Our target is an rRNA (guanine-N1)-methyltransferase from Alcaligenes, an enzyme that methylates ribosomal RNA. The site brought together two stretches of its chain: a largely polar segment near the N-terminus, and a pair of helices with their connecting loop near the C-terminus.

Here is the target sequence: MSDLSPPLFQKLCCPLDGLPLVFEAPSWRCPSGHCFDTASQGYINLLPVQNKRSRDPGDSKEMVAARRRYLESGVYEPIAAGVWRALMDGLEGEAPYACLDAGCGEGYYPRYLRQQDQDGQLALIGLDISKWAVMAAARSSSDIRWLVGSNAQLPVPDGALDALLCMFGFAVPEEFLRALKPGGIWVQVEAGTDHLLELRRIIYPTLKADKDEAQEPPAGFSLESTERIRCQISLDSQEKIADLLLMTPHLFRASAQGLEQARQLTSLEVQVDVRIKVLRRL

And here is the starting design, a 63-residue minibinder with two helices and a tail: MYFDDEDEDKQMERFEKLRDSFAKRLRRVMEKGGKVPPEELRELYKMFEELRNRYPKFLPYPE

The two are predicted to dock like this:
């Protein structure tokens, strides 16, 4: 077996002035004198301090834990496998490939990719606005660059990335265009019309009519491929159903009656229905 | 609470505390798997309604 260590991504930018950070153990420093310590868990907090956010922006510690339990059960493995295929089919040029998961949560997808990447071709970065999520991710893996930061201001130079992943998350196409190399790829995972439909039927008073209209790619990108992943999962305990509720944005839009019905479920069959889109930076 | 309406950062902090409390209680209530005392359910739905009615602008968007 090859003993090749996967590369750690090193091209970081200061969130305050955009200048390159240089590692001077245990800290990262910009030419202006701003300094960012590596946490004991291995992550770096590069979230701009002038944001209006509280001390704990993003998901709460409990919601992060719920997401971790849900994803680590393996129910979304077909989605992760699809993302791996999209990367291997779409990456061009020479390894190592810088690949950033924008909104990585507690790091399920980067960890999956690390496991698949037996040749060490990926320099993986996980970025999330939630310190709790990033801390949990960093505790799980030391061979991935973990960052606290915003999708609106990725702490990497222009053209630094070969790939960007956005897993159900808030895409920022102009920032993604900036950070990707020409010919780099943006992999977007988004919910299809039937995704979690059985849960949505329970918690919403009425379902909105679905719109499945073609959309033009954002400026600077062409749509290269779309793969649809469909499967069914069984949640066989109230604990698993609670974890799904807590990780989904649907929870707080539920009616009170819908929430009461959901909390009483002892099992739930739900569909996975997602699209994996590969957009090529022109 | 007109003072809170004037300071979005303080409103966000209160939202986050309430959201965290709600998440913990929902998980605990569902872990029991059986009947839950009525006062625990009342507290759960009180927090749920407060999140929706008082802090709608901080809630995540549906897909």
């Amino acid at each position: 077996m090859s003993d090749l260590s996967p590369p750690l991504f090193q091209k970081l930018c200061c969130p305050l002035d955009g200048l390159p950070l240089v590692f001077e153990a245990p800290s990262w420093r910009c030419p202006s004198g701003h300094c960012f310590d590596t946490a004991s868990q291995g992550y770096i907090n590069l979230l701009p301090v002038q944001n209006k956010r509280s001390r704990d922006p993003g998901d709460s510690k409990e919601m992060v834990a719920a997401r971790r339990r849900y994803l680590e059960s393996g129910v979304y493995e077909p989605i992760a496998a699809g993302v791996w295929r999209a990367l291997m089919d779409g990456l061009e040029g020479e390894a190592p490939y810088a690949c950033l998961d924008a909104g990585c949560g507690e790091g399920y997808y980067p960890r999956y990719l690390r496991q698949q990447d037996q040749d060490g071709q990926l320099a993986l970065i996980g970025l999330d606005i939630s310190k709790w999520a990033v801390m949990a991710a960093a505790r799980s893996s030391s061979d991935i660059r973990w960052l606290v930061g915003s999708n609106a201001q990725l702490p990497v130079p222009d053209g630094a990335l070969d790939a960007l992943l956005c897993m159900f998350g808030f895409a920022v196409p102009e920032e993604f265009l900036r950070a990707l190399k020409p010919g780099g790829i943006w992999v977007q995972v988004e919910a299809g019309t039937d995704h979690l439909l059985e849960l949505r039927r329970i918690i919403y008073p009425t379902l909105k009519a679905d719109k499945d209209e073609a959309q033009e790619p954002p400026a600077g990108f062409s749509l290269e491929s779309t793969e649809r992943i469909r499967c069914q999962i069984s949640l066989d305990s109230q604990e698993k159903i609670a974890d799904l509720l807590l990780m989904t944005p649907h929870l707080f839009r539920a009616s009170a009656q819908g929430l009461e019905q959901a909390r009483q479920l002892t099992s739930l069959e739900v569909q996975v229905d997602v699209r994996i889109k590969v957009l090529r930076r022109l | 609470m007109y003072f809170d309406d004037e300071d979005e950062d303080k409103q966000m902090e209160r939202f986050e505390k309430l959201r965290d409390s709600f998440a913990k209680r929902l998980r605990r209530v569902m872990e029991k798997g059986g009947k839950v005392p009525p006062e625990e359910l009342r507290e759960l739905y009180k927090m749920f309604e407060e999140l929706r009615n008082r802090y709608p602008k901080f809630l995540p968007y549906p897909e």

Every structure and outcome here came from computation, with nothing measured at the bench. Each variant was made from, and compared with, the best design so far, which I'll call the template.

We begin with the binder changes E31→V and L51→K. E31, in helix 1, lay against target E239, and L51, in helix 2, against target F252. Predicted binding was far weaker. The valine still reached E239, but the lysine found no steady partner, and binder F22 also lost its contact with F252. Putting a charge beside that aromatic ring probably disturbed a hydrophobic cluster, though the valine may have contributed.

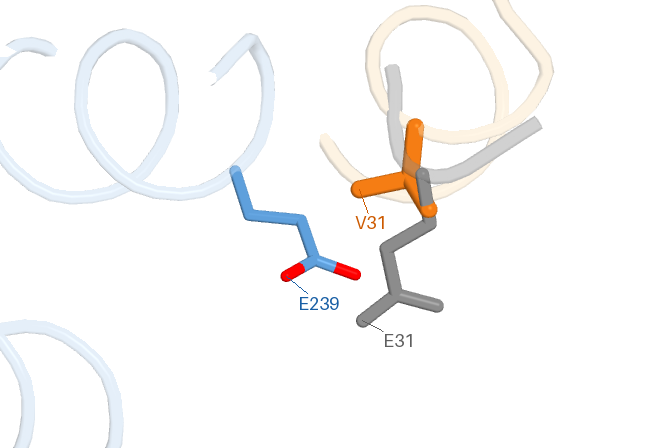
E31→V is shown beside target E239, with the old side chain gray, the new one orange and the target residue blue. Dashes in these pictures mark polar contacts in a single prediction; a bond that most other predictions lack is treated as absent in the text.

Next came F22→N with L59→M. Binder F22 nestled among target L251, F252 and L259, while L59, in the tail, also touched F252. This was a much poorer predicted binder, and it could not be placed reliably on the target. A small polar amide seems a poor substitute for a ring among three hydrophobic neighbors, but that is inference.

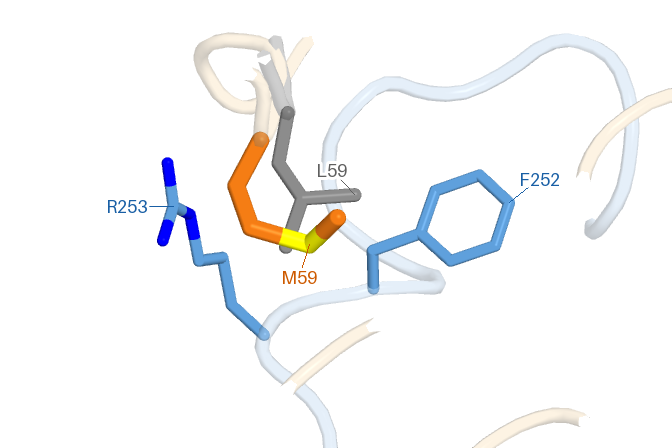
L59→M appears near target F252 and R253, with the variant laid onto the template's pose.

Another variant combined E31→W and L59→Y, at positions that touched target E239 and F252, respectively. The modelled interaction got much weaker. Both rings kept those partners, but binder P60 and P62 lost their hold on target R253, and P60 left target P249. Extra bulk at position 59 may have displaced the tail, although the tryptophan's effect cannot be separated out.

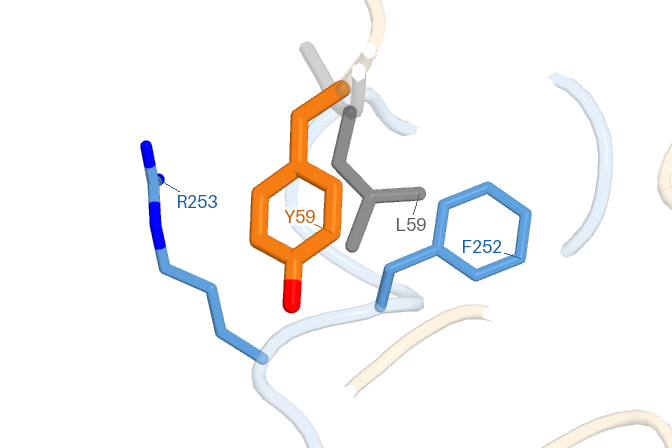
L59→Y is shown with target F252 and R253.

Now consider E16→L and E63→V. Binder E16 formed a hydrogen bond with target S54, and the terminal E63 rested on target P249. The pair was predicted to be tolerated, with no real gain, so the template stayed. The leucine only grazed target G58, and the valine brushed target F168 and A191. Apparently neither glutamate's contact was essential.

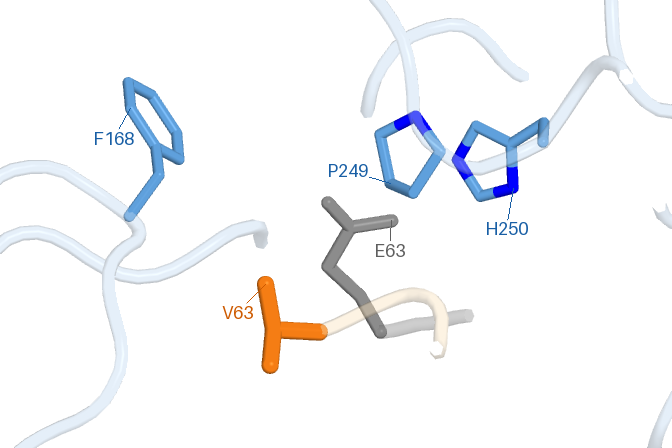
E63→V is shown with target F168, P249 and H250.

Then came E8→R and P60→Y. Binder E8 had no steady partner, whereas P60 lay against target P249 and F252 and hydrogen-bonded through its backbone to target R253. Predicted binding was about the same, and neither change was kept. The arginine bonded to the backbone of target R55, and the tyrosine moved to target F170, so new contacts may have offset lost ones.

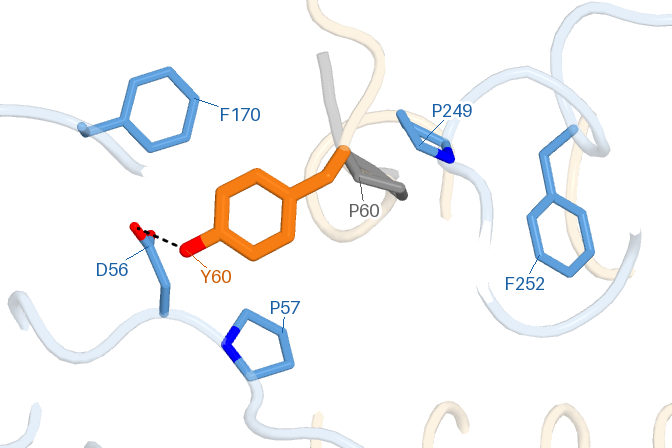
P60→Y appears among target D56, P57, F170, P249 and F252.

The next pairing was D20→F and F48→Y. Binder D20 hydrogen-bonded to target S60, and F48 sat among target F252, A254, A256 and L259. This variant was expected to be a far weaker binder. Yet the tyrosine added hydrogen bonds to the backbone of target L251 and S255. F20 lay against the target's acidic D59 and E62, without the bond to S60. Either that loss or the cost of burying a hydroxyl could be responsible; new hydrogen bonds alone guarantee nothing.

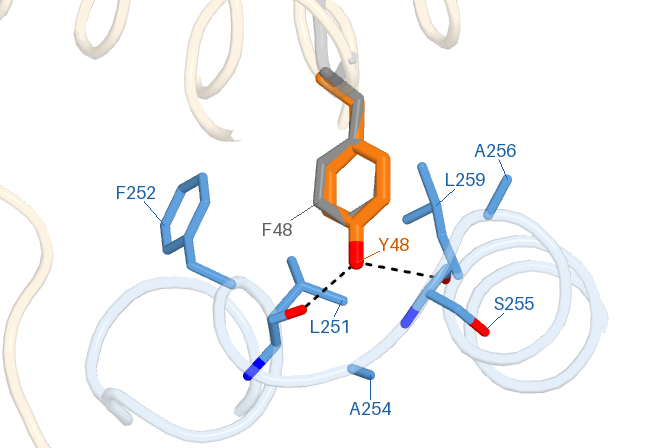
F48→Y is shown among target L251, F252, A254, S255, A256 and L259.

What about E16→G with R52→E? Binder E16 bonded to target S54, and R52 to the backbone of target A254. Together they were predicted to be severely damaging, and no trustworthy pose emerged. Glutamate cannot donate a hydrogen bond as arginine does. Position 16 had already accepted leucine, so any harm from glycine more likely came from loosening the helix than from losing S54.

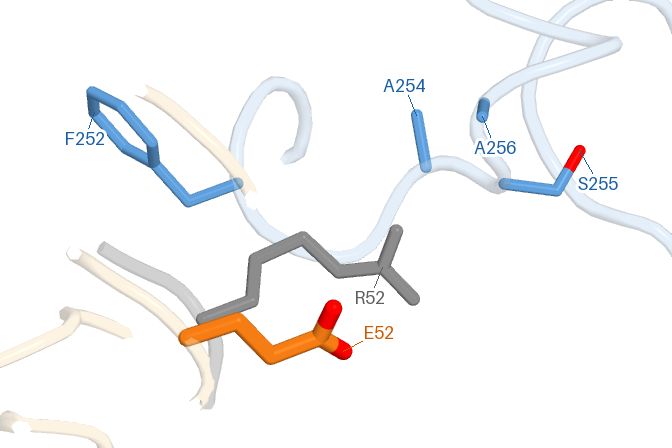
R52→E appears near target F252, A254, S255 and A256, with the variant superimposed on the template's pose.

We move to L26→A and L51→M. Binder L26 touched target L246 and L251, and L51 touched target F252. Predicted binding was far weaker, and the binder's placement was too uncertain for contacts to be read. Alanine plausibly left a hollow between hydrophobic surfaces, though the more flexible methionine may also have mattered.

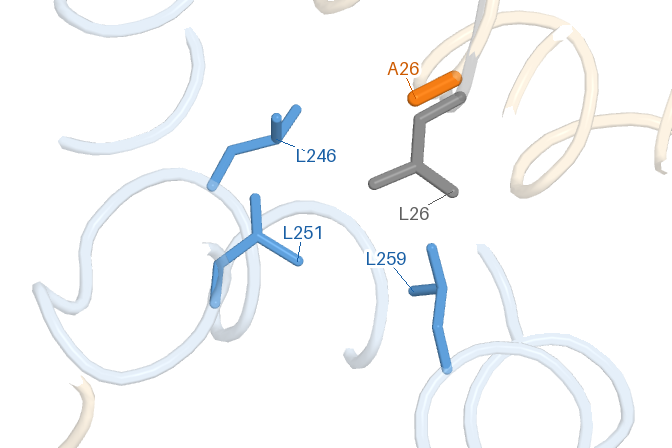
L26→A is shown with target L246, L251 and L259, with the variant laid onto the template's pose.

M30→W and R52→W brought in two tryptophans. Binder M30 fitted among target I241, A242, L245 and R263, while R52 bonded to the backbone of target A254. The result was a much poorer predicted binder with no dependable docking arrangement. Tryptophan may have been too large at position 30, or losing the arginine may have been enough.

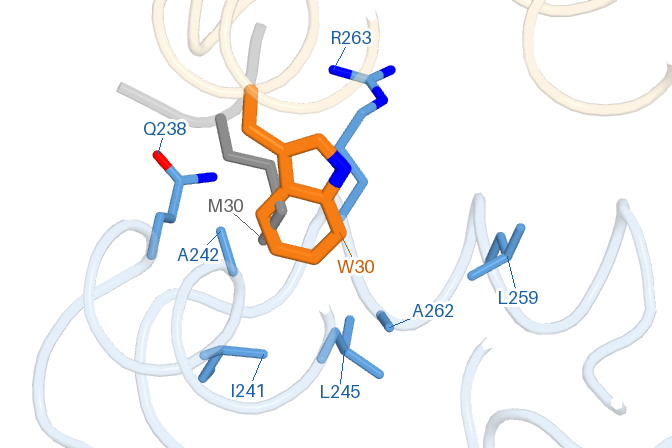
M30→W is shown with target Q238, I241, A242, L245, L259, A262 and R263.

Take D9→N with F48→R. Binder D9 only skimmed target K52 and R53, while F48 occupied the patch between target F252 and L259. The modelled interaction got far weaker. The asparagine had no steady contact; the arginine bonded to the backbone of target A254 and touched S255 and L259, but gave up F252. A charged group probably suited this hydrophobic patch poorly.

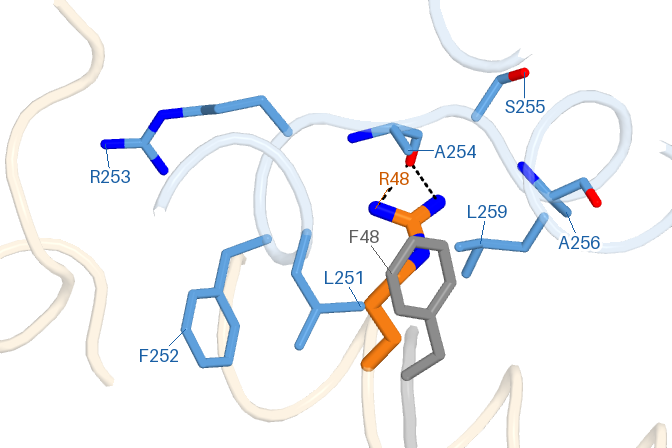
F48→R appears beside target L251 through A256, along with L259.

R19→Q was paired with P60→E. Binder R19 bonded to the backbone of target G58 and lay along S60 and M63, while P60 met target P249, F252 and R253. Predicted binding was essentially unchanged, and the template remained the starting design. The glutamine kept only M63, and the glutamate hardly reached target F170. New bonds from binder D20 to the backbone of target K61 and E62 may have compensated.

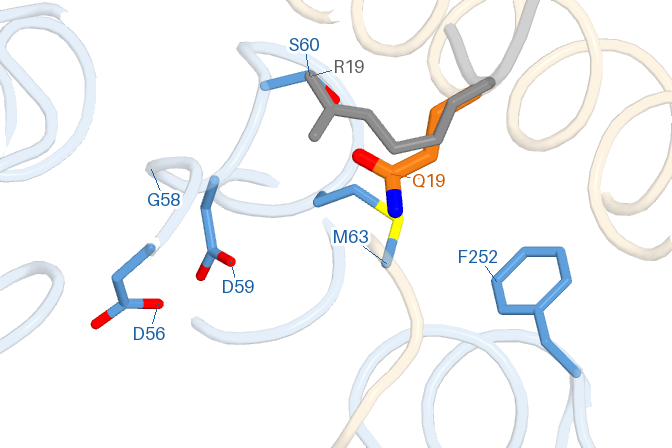
R19→Q is shown with nearby target residues, including G58, S60 and M63.

Next were E8→Y and E16→D. Binder E8 lacked a steady contact, and E16 bonded to target S54. This was a better predicted binder, and it became the template. The tyrosine bonded to the backbone of target R55, and the aspartate settled against target S60. Binder R19 gained a hydrogen bond to S60, and D20 one to the backbone of target E62. A better-connected polar network is a reasonable explanation, though neither change can be credited alone.

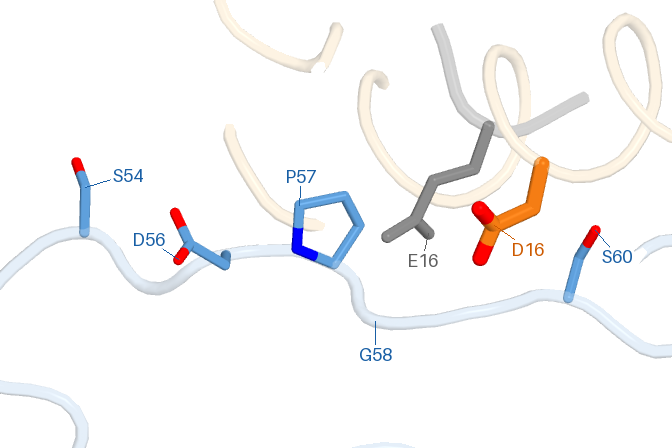
E16→D appears with target S54, D56, P57, G58 and S60.

On that template came M30→F and P60→E. Binder M30 touched target Q238, I241, A242, L245 and R263, and P60 held target P249 and R253. The changes were predicted to be tolerated, without clear benefit, and were not adopted. The phenylalanine kept methionine's partners and also reached target L259 and A262, while the glutamate made no steady contact. Fuller packing may have been cancelled by losses in the tail and around target S60.

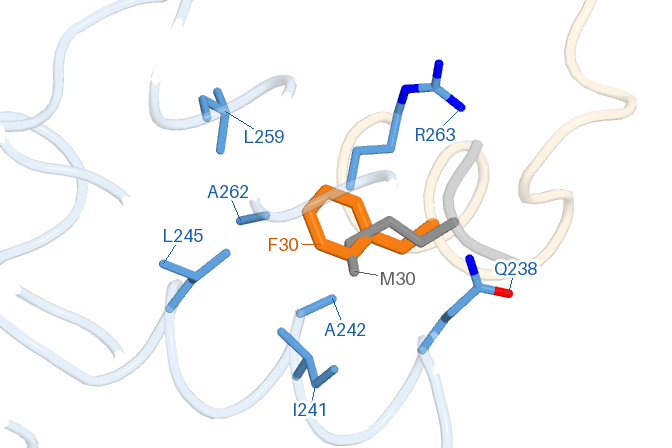
M30→F is shown among target Q238, I241, A242, L245, L259, A262 and R263.

Consider D20→N with P62→N. Binder D20 hydrogen-bonded to target S60 and the backbone of target E62, and P62 leaned on target R253. Predicted binding was weaker. Both asparagines preserved those interactions, so the local contacts don't explain the result. Farther away, binder Y8 lost its bond to target R55, and binder R52 its contact with target F252.

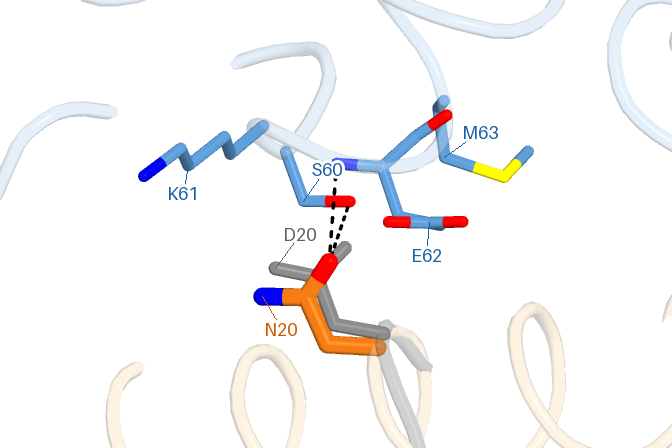
D20→N is shown beside target S60, K61, E62 and M63.

Another variant carried D16→S and L59→E. Binder D16 rested on target S60, while L59 touched target F252 and bonded through its backbone to target R253. It was expected to be a weaker binder. The serine scarcely met S60, the glutamate merely brushed R253, and binder R19 lost contacts with target S60 and M63. Trading a hydrophobic contact for a charge, loosening the polar network, or both, could account for this.

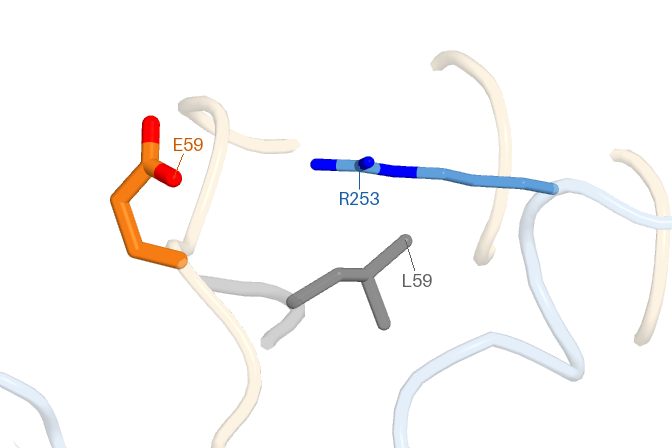
L59→E appears beside target R253, with the template laid onto the variant's pose.

Then we have F15→Y and F48→L. Binder F15 had no steady target partner, whereas F48 touched target L251, F252, A254 and L259. The modelled interaction got much weaker. The tyrosine likewise found no partner, and the leucine retained only F252 and L259; binder Y8 and D20 also lost hydrogen bonds. This suggests that position 48 needed the ring's size and shape as well as its hydrophobicity.

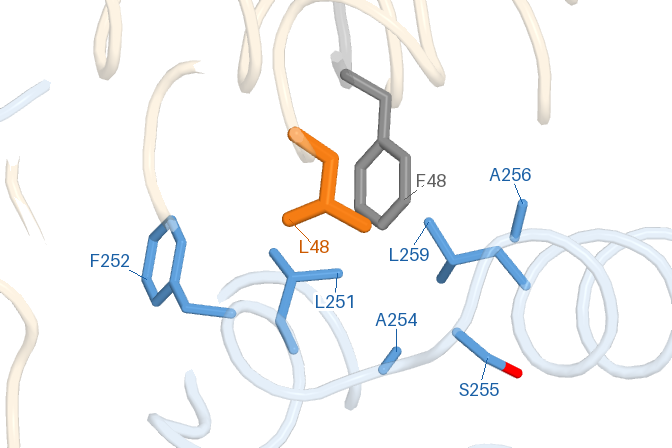
F48→L is shown among target L251, F252, A254, S255, A256 and L259.

Now take M30→F with E31→A. Binder M30 sat among target Q238, I241, A242, L245 and R263, and E31 lay against target E239, two negative charges close together. The pair was predicted to be advantageous and was kept. The ring again extended to target L259 and A262, and the alanine touched E239 without the repulsion. Fuller packing and charge relief may have worked together. Neither was isolated: phenylalanine had brought no gain alongside P60→E, and variants with the bulkier valine or tryptophan at 31 had fared badly with other partner changes.

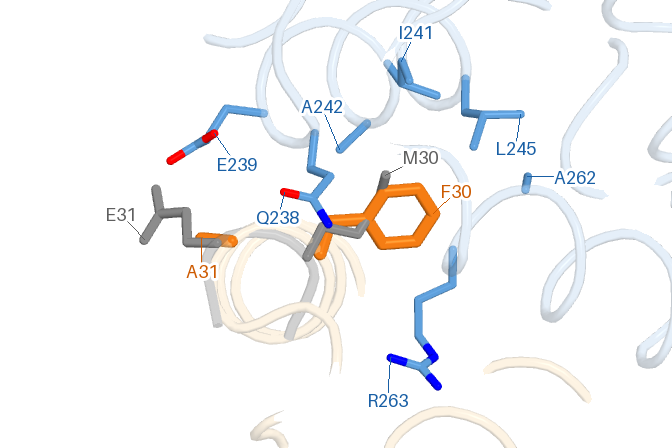
M30→F and E31→A appear with target Q238, E239, I241, A242, L245, A262 and R263.

That variant was the best overall, a far better predicted binder than the start, carrying E8→Y, E16→D, M30→F and E31→A.

Here is its sequence: MYFDDEDYDKQMERFDKLRDSFAKRLRRVFAKGGKVPPEELRELYKMFEELRNRYPKFLPYPE

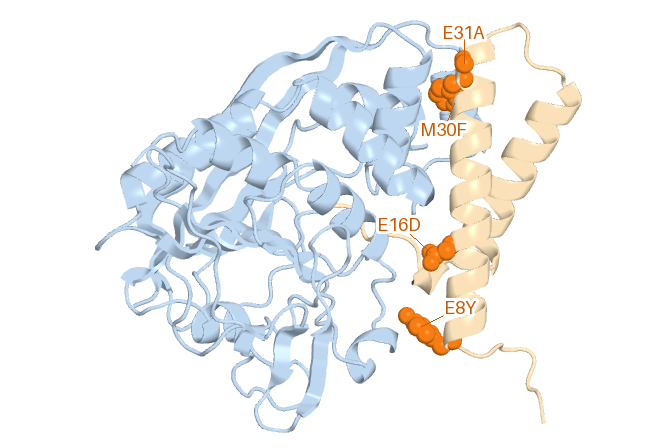
The whole final complex shows the target in pale blue, the binder in pale orange and the side chains that differ from the start as orange spheres.

So what does this target want? Changes always came in pairs, so lessons about single positions remain inferences. The predictions favored a closely fitted hydrophobic center, with binder F22, F48, L51 and L59 gathered around target F252, and binder L26 against target L246 and L259. Every variant that altered one of these was a poorer predicted binder, and at 48 that held for tyrosine, arginine and leucine alike. Nearby, they favored phenylalanine at binder position 30 together with a small, neutral residue at 31, facing target E239.

Around that center, they favored hydrogen-bonding side chains: binder D20 at target S60 and E62, binder R52 at the backbone of target F252 and A254, and tyrosine at 8 combined with aspartate at 16. Binder Y45 engaged target L259 and E260 but was never varied, while binder positions 19, 60 and 63 accepted substitutions. What the predictions advised against was putting charge into the hydrophobic center, shrinking its side chains, or giving up the binder's aspartate at 20 or arginine at 52.